# Mutating a nanobody against galectin

The target is galectin: MAGSSVVLHKSPLPEGVRVGNVMRIRGVVPDNAGRFFVNLLCSEGPEAEYALHFNPRLDRSEVVFNTMEQGRWGREERGQGIPFQRGQPFDVLIITTEDGFKAVVGDSEYYHFRHRIPPANVRLLEVGGDLQLDSVKVF

The starting nanobody, numbered sequentially along its chain: EVQLVESGGGLVQPGRSLTLSCAASGFTGIFEFVGWYRQAPGKQRELVAAIHKSYLYYADSVKGRFTISRDNAKNSIYLQMNSLRPEDTALYYCAAIPDFDLDIRYWGQGTQVTVSS

Predicted complex (target, then binder):
Amino acid sequence: MAGSSVVLHKSPLPEGVRVGNVMRIRGVVPDNAGRFFVNLLCSEGPEAEYALHFNPRLDRSEVVFNTMEQGRWGREERGQGIPFQRGQPFDVLIITTEDGFKAVVGDSEYYHFRHRIPPANVRLLEVGGDLQLDSVKVF
Amino acid sequence: EVQLVESGGGLVQPGRSLTLSCAASGFTGIFEFVGWYRQAPGKQRELVAAIHKSYLYYADSVKGRFTISRDNAKNSIYLQMNSLRPEDTALYYCAAIPDFDLDIRYWGQGTQVTVSS
């Protein structure tokens, strides 16, 4: 089973996420990676809503963006191609704008996921799954 | 010791231009992320423009009017602000994050920009 549920890092965000906040995630995609994720959660616990589920899937060559509300996944959105490669390092920015979250991979904008849940409701940043995590910063 | 010093602020009329400068000293490497932030009275600080590697970011409120640039030889970061509006009134400060120490973030002291008649 791909390690899609293993949480490697948690950062509390007690004041939520506001326009101009940047989340930077650096790491390496393992040679045998299935999937990893970056989640922005509105609470802790099994009923938490996700303002963002950012889910690179090496096993299907796709990157999925979604929300979870009231225990249900919303409509999946996908970027064009997959800017991650097994065995390679990555550097991701997630920039909060008025309209959504901009995902920048390396030095190129990859996708703009429009807000479905107010970013001010976010309380937790989680990173996990199949990755070797080097750093997580919020600034 | 790394220091960031902003300059170029002032009082200007709407529609005019200003160039802000941020000079870095005490640092011998490259900042991988550099940005200009602003904080208006009674508001939260917001990111206005940034350079991350070769990627350029601008807040929607300033696109087409502001340009961020850098001169690595002078260890300086600039913000060209054109067509200024009263809502651009704020304390502007630069920020930088070195490429080799992700836990260190440097801020300047700020330079005031006031746009009014």

The structures and binding effects described here, however plausible, are predictions rather than measurements.

## 1. F33L+L102Y+D103Y

What happens when three contacting residues change together? The binder's Phe33 rests on target Phe139, its Leu102 touches target Arg26, and its Asp103 forms a salt bridge with target Lys137.

Result: This candidate is predicted to destabilize the complex greatly. No reliable binding geometry emerges, and the damage cannot be assigned to any one mutation.

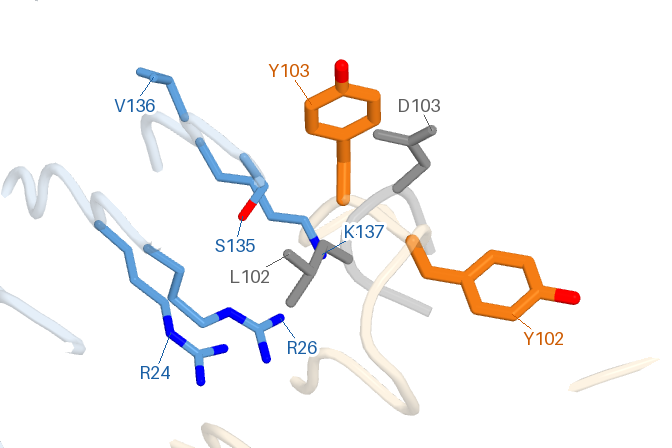
L102Y and D103Y, with old side chains in gray, new ones in orange, and target Arg24, Arg26, Ser135, Val136 and Lys137 in blue. Throughout, dashed lines are the polar contacts of just the one model drawn; the discussion ignores those that don't recur across predictions.

## 2. I104V

Does it matter if binder Ile104, a CDR3 residue with no lasting target contact, loses a methyl group?

Result: The complex's predicted stability is essentially unchanged. Valine makes no lasting contact either, which probably explains the indifference, although binder Tyr55 now touches target Ser108. The starting design stays.

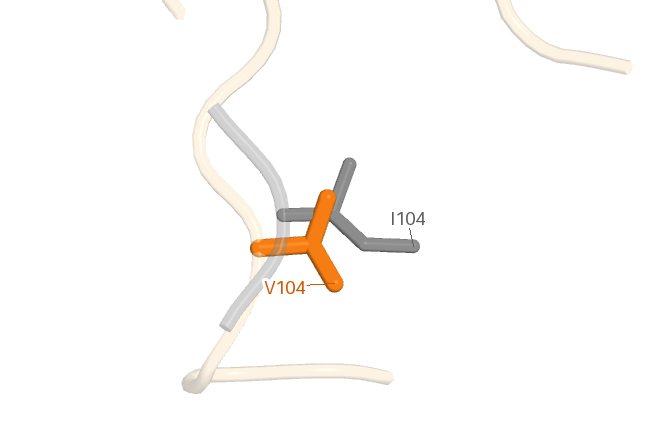
I104V, with no target residue near enough to draw.

## 3. Y55T

Can threonine stand in for binder Tyr55? This CDR2 tyrosine lies against target Val104, Asp107 and Glu109, and hydrogen-bonds to that glutamate.

Result: A large destabilization is predicted, with no trustworthy placement of the binder. Threonine keeps a hydroxyl, but is probably too short to reach the glutamate or cover the same surface.

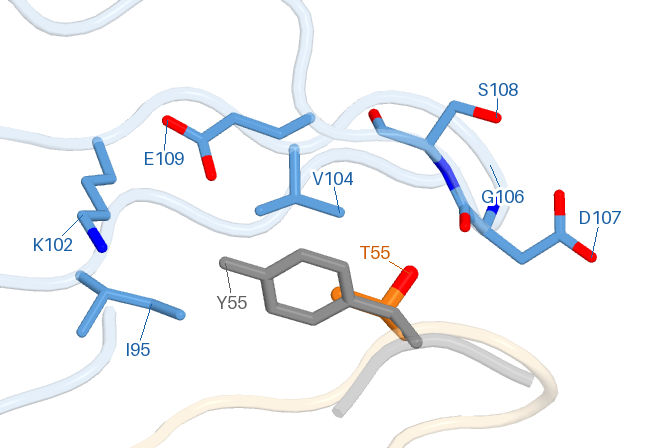
Y55T laid onto the earlier pose, near target residues including Val104, Asp107 and Glu109.

## 4. S54Y

What does an aromatic ring do next door, where binder Ser54 touches and hydrogen-bonds to target Asp107?

Result: The mutation is predicted to destabilize the complex severely, leaving its arrangement uncertain. A small hydroxyl probably suits this close approach to the carboxylate, whereas tyrosine adds bulk and holds its hydroxyl much farther out.

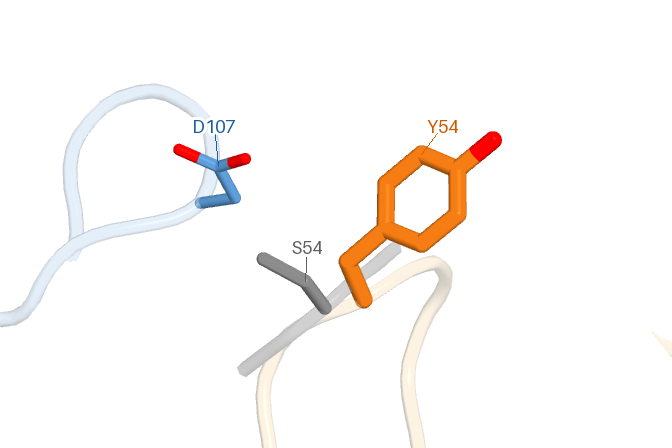
S54Y beside target Asp107.

## 5. H52L

How does leucine fare in place of binder His52, which sits in CDR2 against target Arg24 and Leu93?

Result: Leucine is predicted to destabilize the complex, and its contacts cannot be read reliably. Histidine's flat, polar ring may fit this partly charged, partly hydrophobic spot better than a branched hydrocarbon does.

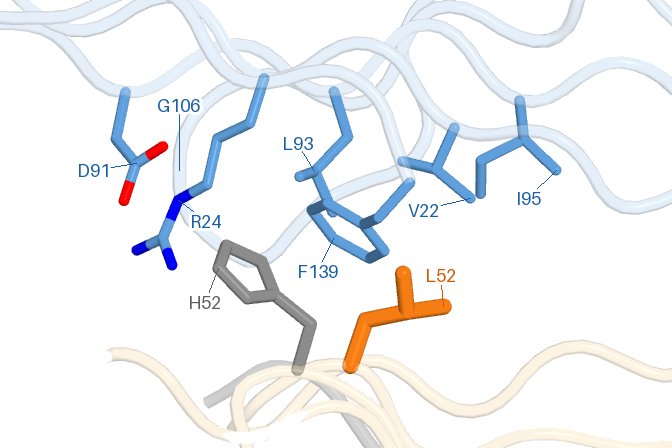
H52L among target residues including Arg24, Asp91 and Leu93.

## 6. F31P+L102R+I104V

What about changing CDR1 and CDR3 together? Binder Phe31 and Ile104 have no lasting target contacts, while binder Leu102 leans on target Arg26.

Result: The combination is predicted to stabilize the complex and becomes the best design so far. Binder Arg102 makes a backbone hydrogen bond to target Lys137, while the new proline and valine make no steady contact. Elsewhere, binder Phe33 meets target Leu93, and binder Asp99 forms a salt bridge with target Arg24. The loops may be settling differently, but no single mutation can take the credit.

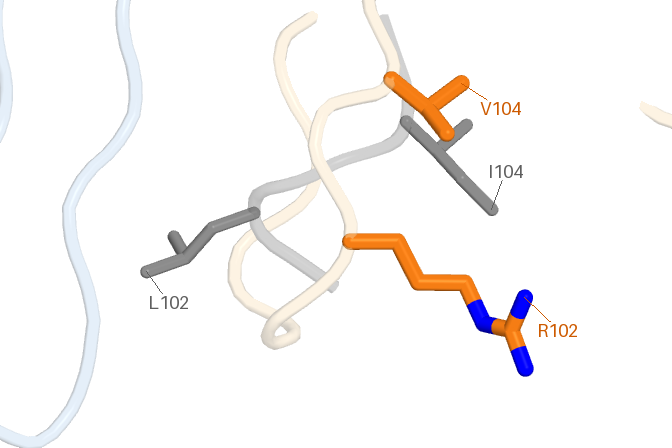
L102R and I104V, with the old binder laid onto the new pose and no target residue near enough to draw.

## 7. E32Y

What comes of trading a charge for a ring in CDR1? Binder Glu32 forms a salt bridge with target Arg24, but also sits near the negative charge of target Asp91.

Result: Tyrosine is predicted to stabilize the complex and is carried forward. It lies against target Arg24, Arg26, Asp91 and Leu93, and hydrogen-bonds to the aspartate. Broader contact and relief from repulsion probably outweigh the lost salt bridge. Binder Tyr37 also gains contact with target Gly20.

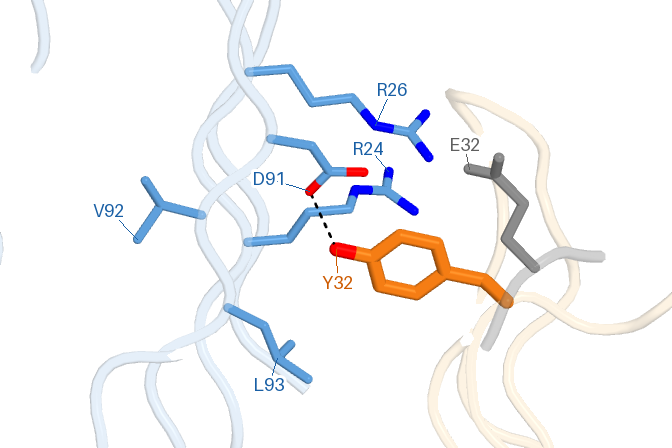
E32Y with target Arg24, Arg26, Asp91, Val92 and Leu93.

## 8. H52Y+Y57L+D103G

How does the interface respond to resized side chains in CDR2 and CDR3? Binder His52 touches target Leu93 and hydrogen-bonds to the backbone of target Gly106. Binder Tyr57 covers target Thr97 and Lys102, while binder Asp103 now pairs with target Arg24 and touches target Phe139.

Result: Strong destabilization is predicted, without a dependable structure. Crowding at position 52, a lost ring and a lost salt bridge are all possible causes.

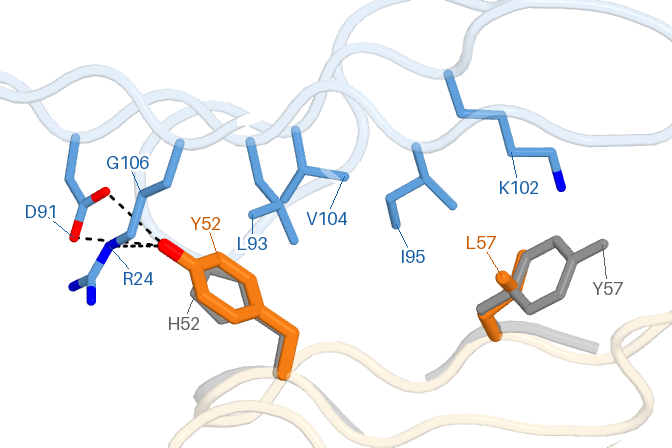
H52Y and Y57L near target residues including Leu93, Lys102 and Gly106.

## 9. D99E

Does an extra methylene matter at binder Asp99, which by now forms its salt bridge from CDR3 to target Arg26?

Result: The longer side chain is predicted to stabilize the complex, and it joins the best design so far. Glutamate makes the same salt bridge, so the contacts do not explain the gain. Its reach may allow a more relaxed geometry.

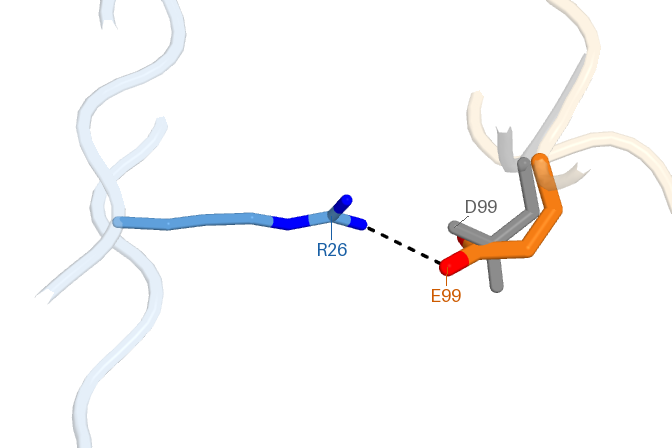
D99E beside target Arg26.

## 10. R105Q

Can neutral glutamine replace binder Arg105? This CDR3 arginine hydrogen-bonds to the backbone of target Gly20 and lies against target Phe139.

Result: The swap is predicted to destabilize the complex sharply. Glutamine keeps the phenylalanine contact but loses the hydrogen bond, and binder Tyr32 loses touch with target Arg26 and Leu93. Arginine's long reach may help hold the whole binder in position.

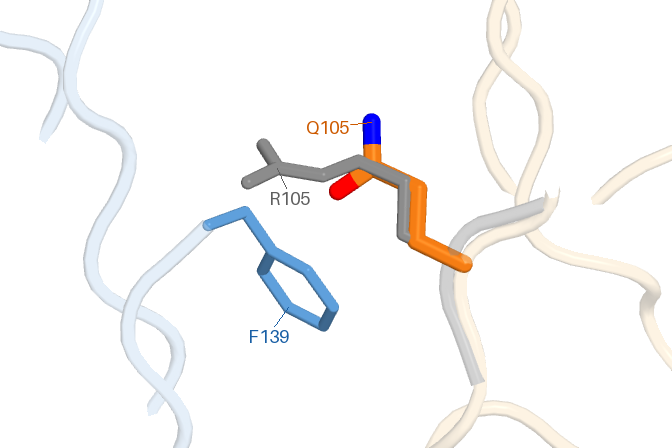
R105Q beside target Phe139, with the old binder laid onto the new pose.

## 11. Y55T

Does threonine behave differently now that the other loops have changed? Binder Tyr55 still covers target Val104, Asp107 and Glu109, with its hydrogen bond intact.

Result: Once again the complex is predicted to be greatly destabilized, and the binder cannot be placed with confidence. The gains elsewhere apparently cannot make up for this tyrosine.

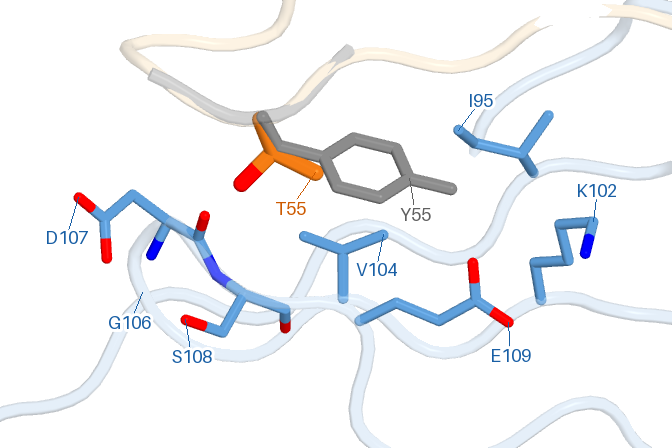
Y55T overlaid on the earlier pose, with target residues including Val104, Asp107 and Glu109.

## 12. Y32E

What if glutamate returns to binder position 32, where tyrosine contacts target Arg24, Arg26, Asp91 and Leu93?

Result: This reversal is predicted to destabilize the complex heavily. The salt bridge to target Arg24 returns, but a like-charge encounter replaces the hydrogen bond to target Asp91. Binder Phe33 also loses target Val22 and Leu93, suggesting that the tyrosine helps seat its neighbor.

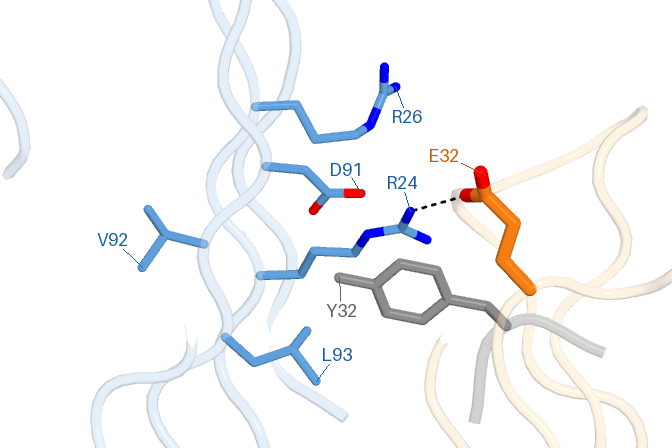
Y32E with target Arg24, Arg26, Asp91, Val92 and Leu93.

## 13. Y32E+E99D+R102L

And if three starting residues return together? Binder Tyr32 covers the patch around target Asp91, binder Glu99 pairs with target Arg26, and binder Arg102 no longer has a steady partner.

Result: The prediction is a large destabilization. Binder Asp99 keeps the salt bridge and adds a backbone hydrogen bond to the same arginine, and binder Leu102 makes one to target Lys137. However, binder Glu32 again faces target Asp91, which, judging by candidate 12, could alone account for the loss.

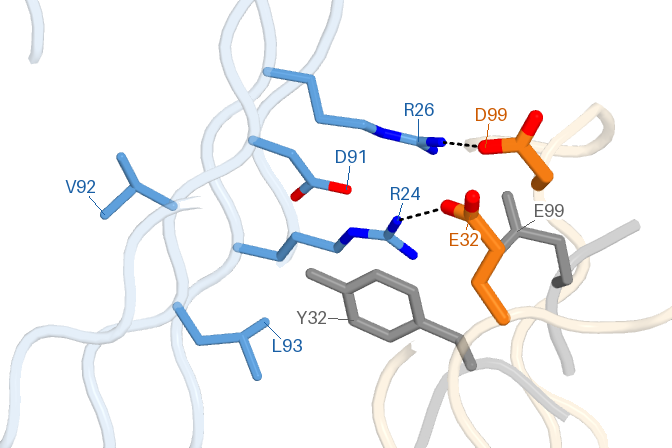
Y32E and E99D with target Arg24, Arg26, Asp91, Val92 and Leu93.

## 14. Y55V+Y57H+R105L

Can smaller side chains serve at three contact points? Binder Tyr55 covers the patch around target Glu109, binder Tyr57 touches target Thr97 and Lys102, and binder Arg105 spans target Gly20 and Phe139.

Result: Together these mutations are predicted to destabilize the complex severely, and no clear binding mode remains. Earlier single mutations make positions 55 and 105 likely contributors, while the role of 57 is unresolved.

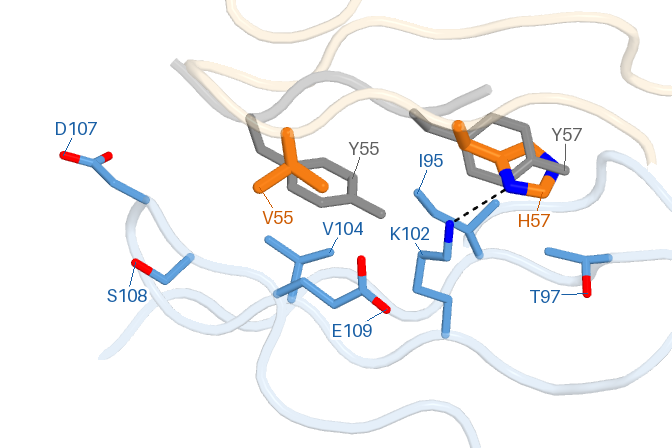
Y55V and Y57H near target residues including Thr97, Lys102, Val104 and Glu109.

## 15. Y32F+D103V+V104I

What does a more hydrophobic surface do? Binder Tyr32 hydrogen-bonds to target Asp91. Binder Asp103 pairs with target Arg24 and touches target Lys137 and Phe139, a ring that binder Val104 only grazes.

Result: This candidate is predicted to destabilize the complex and is set aside. Binder Phe32 touches target Arg24 and Phe139, binder Val103 keeps the packing without the salt bridge, and binder Ile104 remains marginal. The lost polar interactions are the likely cost, though their shares cannot be separated.

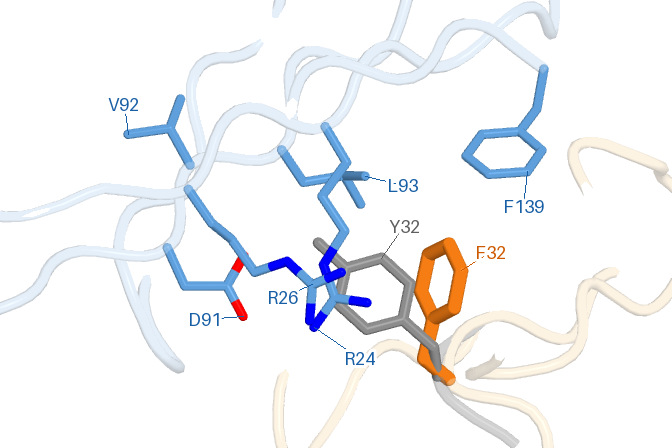
Y32F near target residues including Arg24, Asp91, Leu93 and Phe139.

## What this galectin wants from a binder

The best design overall is candidate 9: EVQLVESGGGLVQPGRSLTLSCAASGFTGIPYFVGWYRQAPGKQRELVAAIHKSYLYYADSVKGRFTISRDNAKNSIYLQMNSLRPEDTALYYCAAIPEFDRDVRYWGQGTQVTVSS

It carries F31P+E32Y+D99E+L102R+I104V and is predicted to form a far more stable complex than the starting nanobody, with a confidently modelled interface.

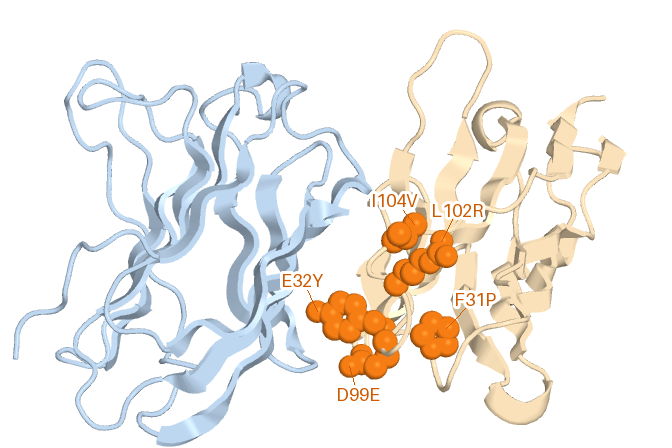
The final complex, with the target pale blue, the binder pale orange and side chains that differ from the start as orange spheres.

The predictions favor tyrosines at binder positions 32 and 55, each covering target surface while hydrogen-bonding to a carboxylate, on target Asp91 and Glu109 respectively. They also favor a small serine at 54, histidine at 52, and an arginine at 105 that reaches the backbone of target Gly20. Acidic CDR3 residues complement the target's arginines: binder Glu99 pairs with target Arg26, and binder Asp103 with target Arg24. Binder Phe33 and Tyr57 add packing, though they, like position 103, are never mutated alone.

The same predictions argue against a negative charge at binder position 32, a bulky ring at 54, leucine at 52 and shorter side chains at 55 or 105. An acid appears most useful here when it can reach a target arginine without also approaching a target carboxylate.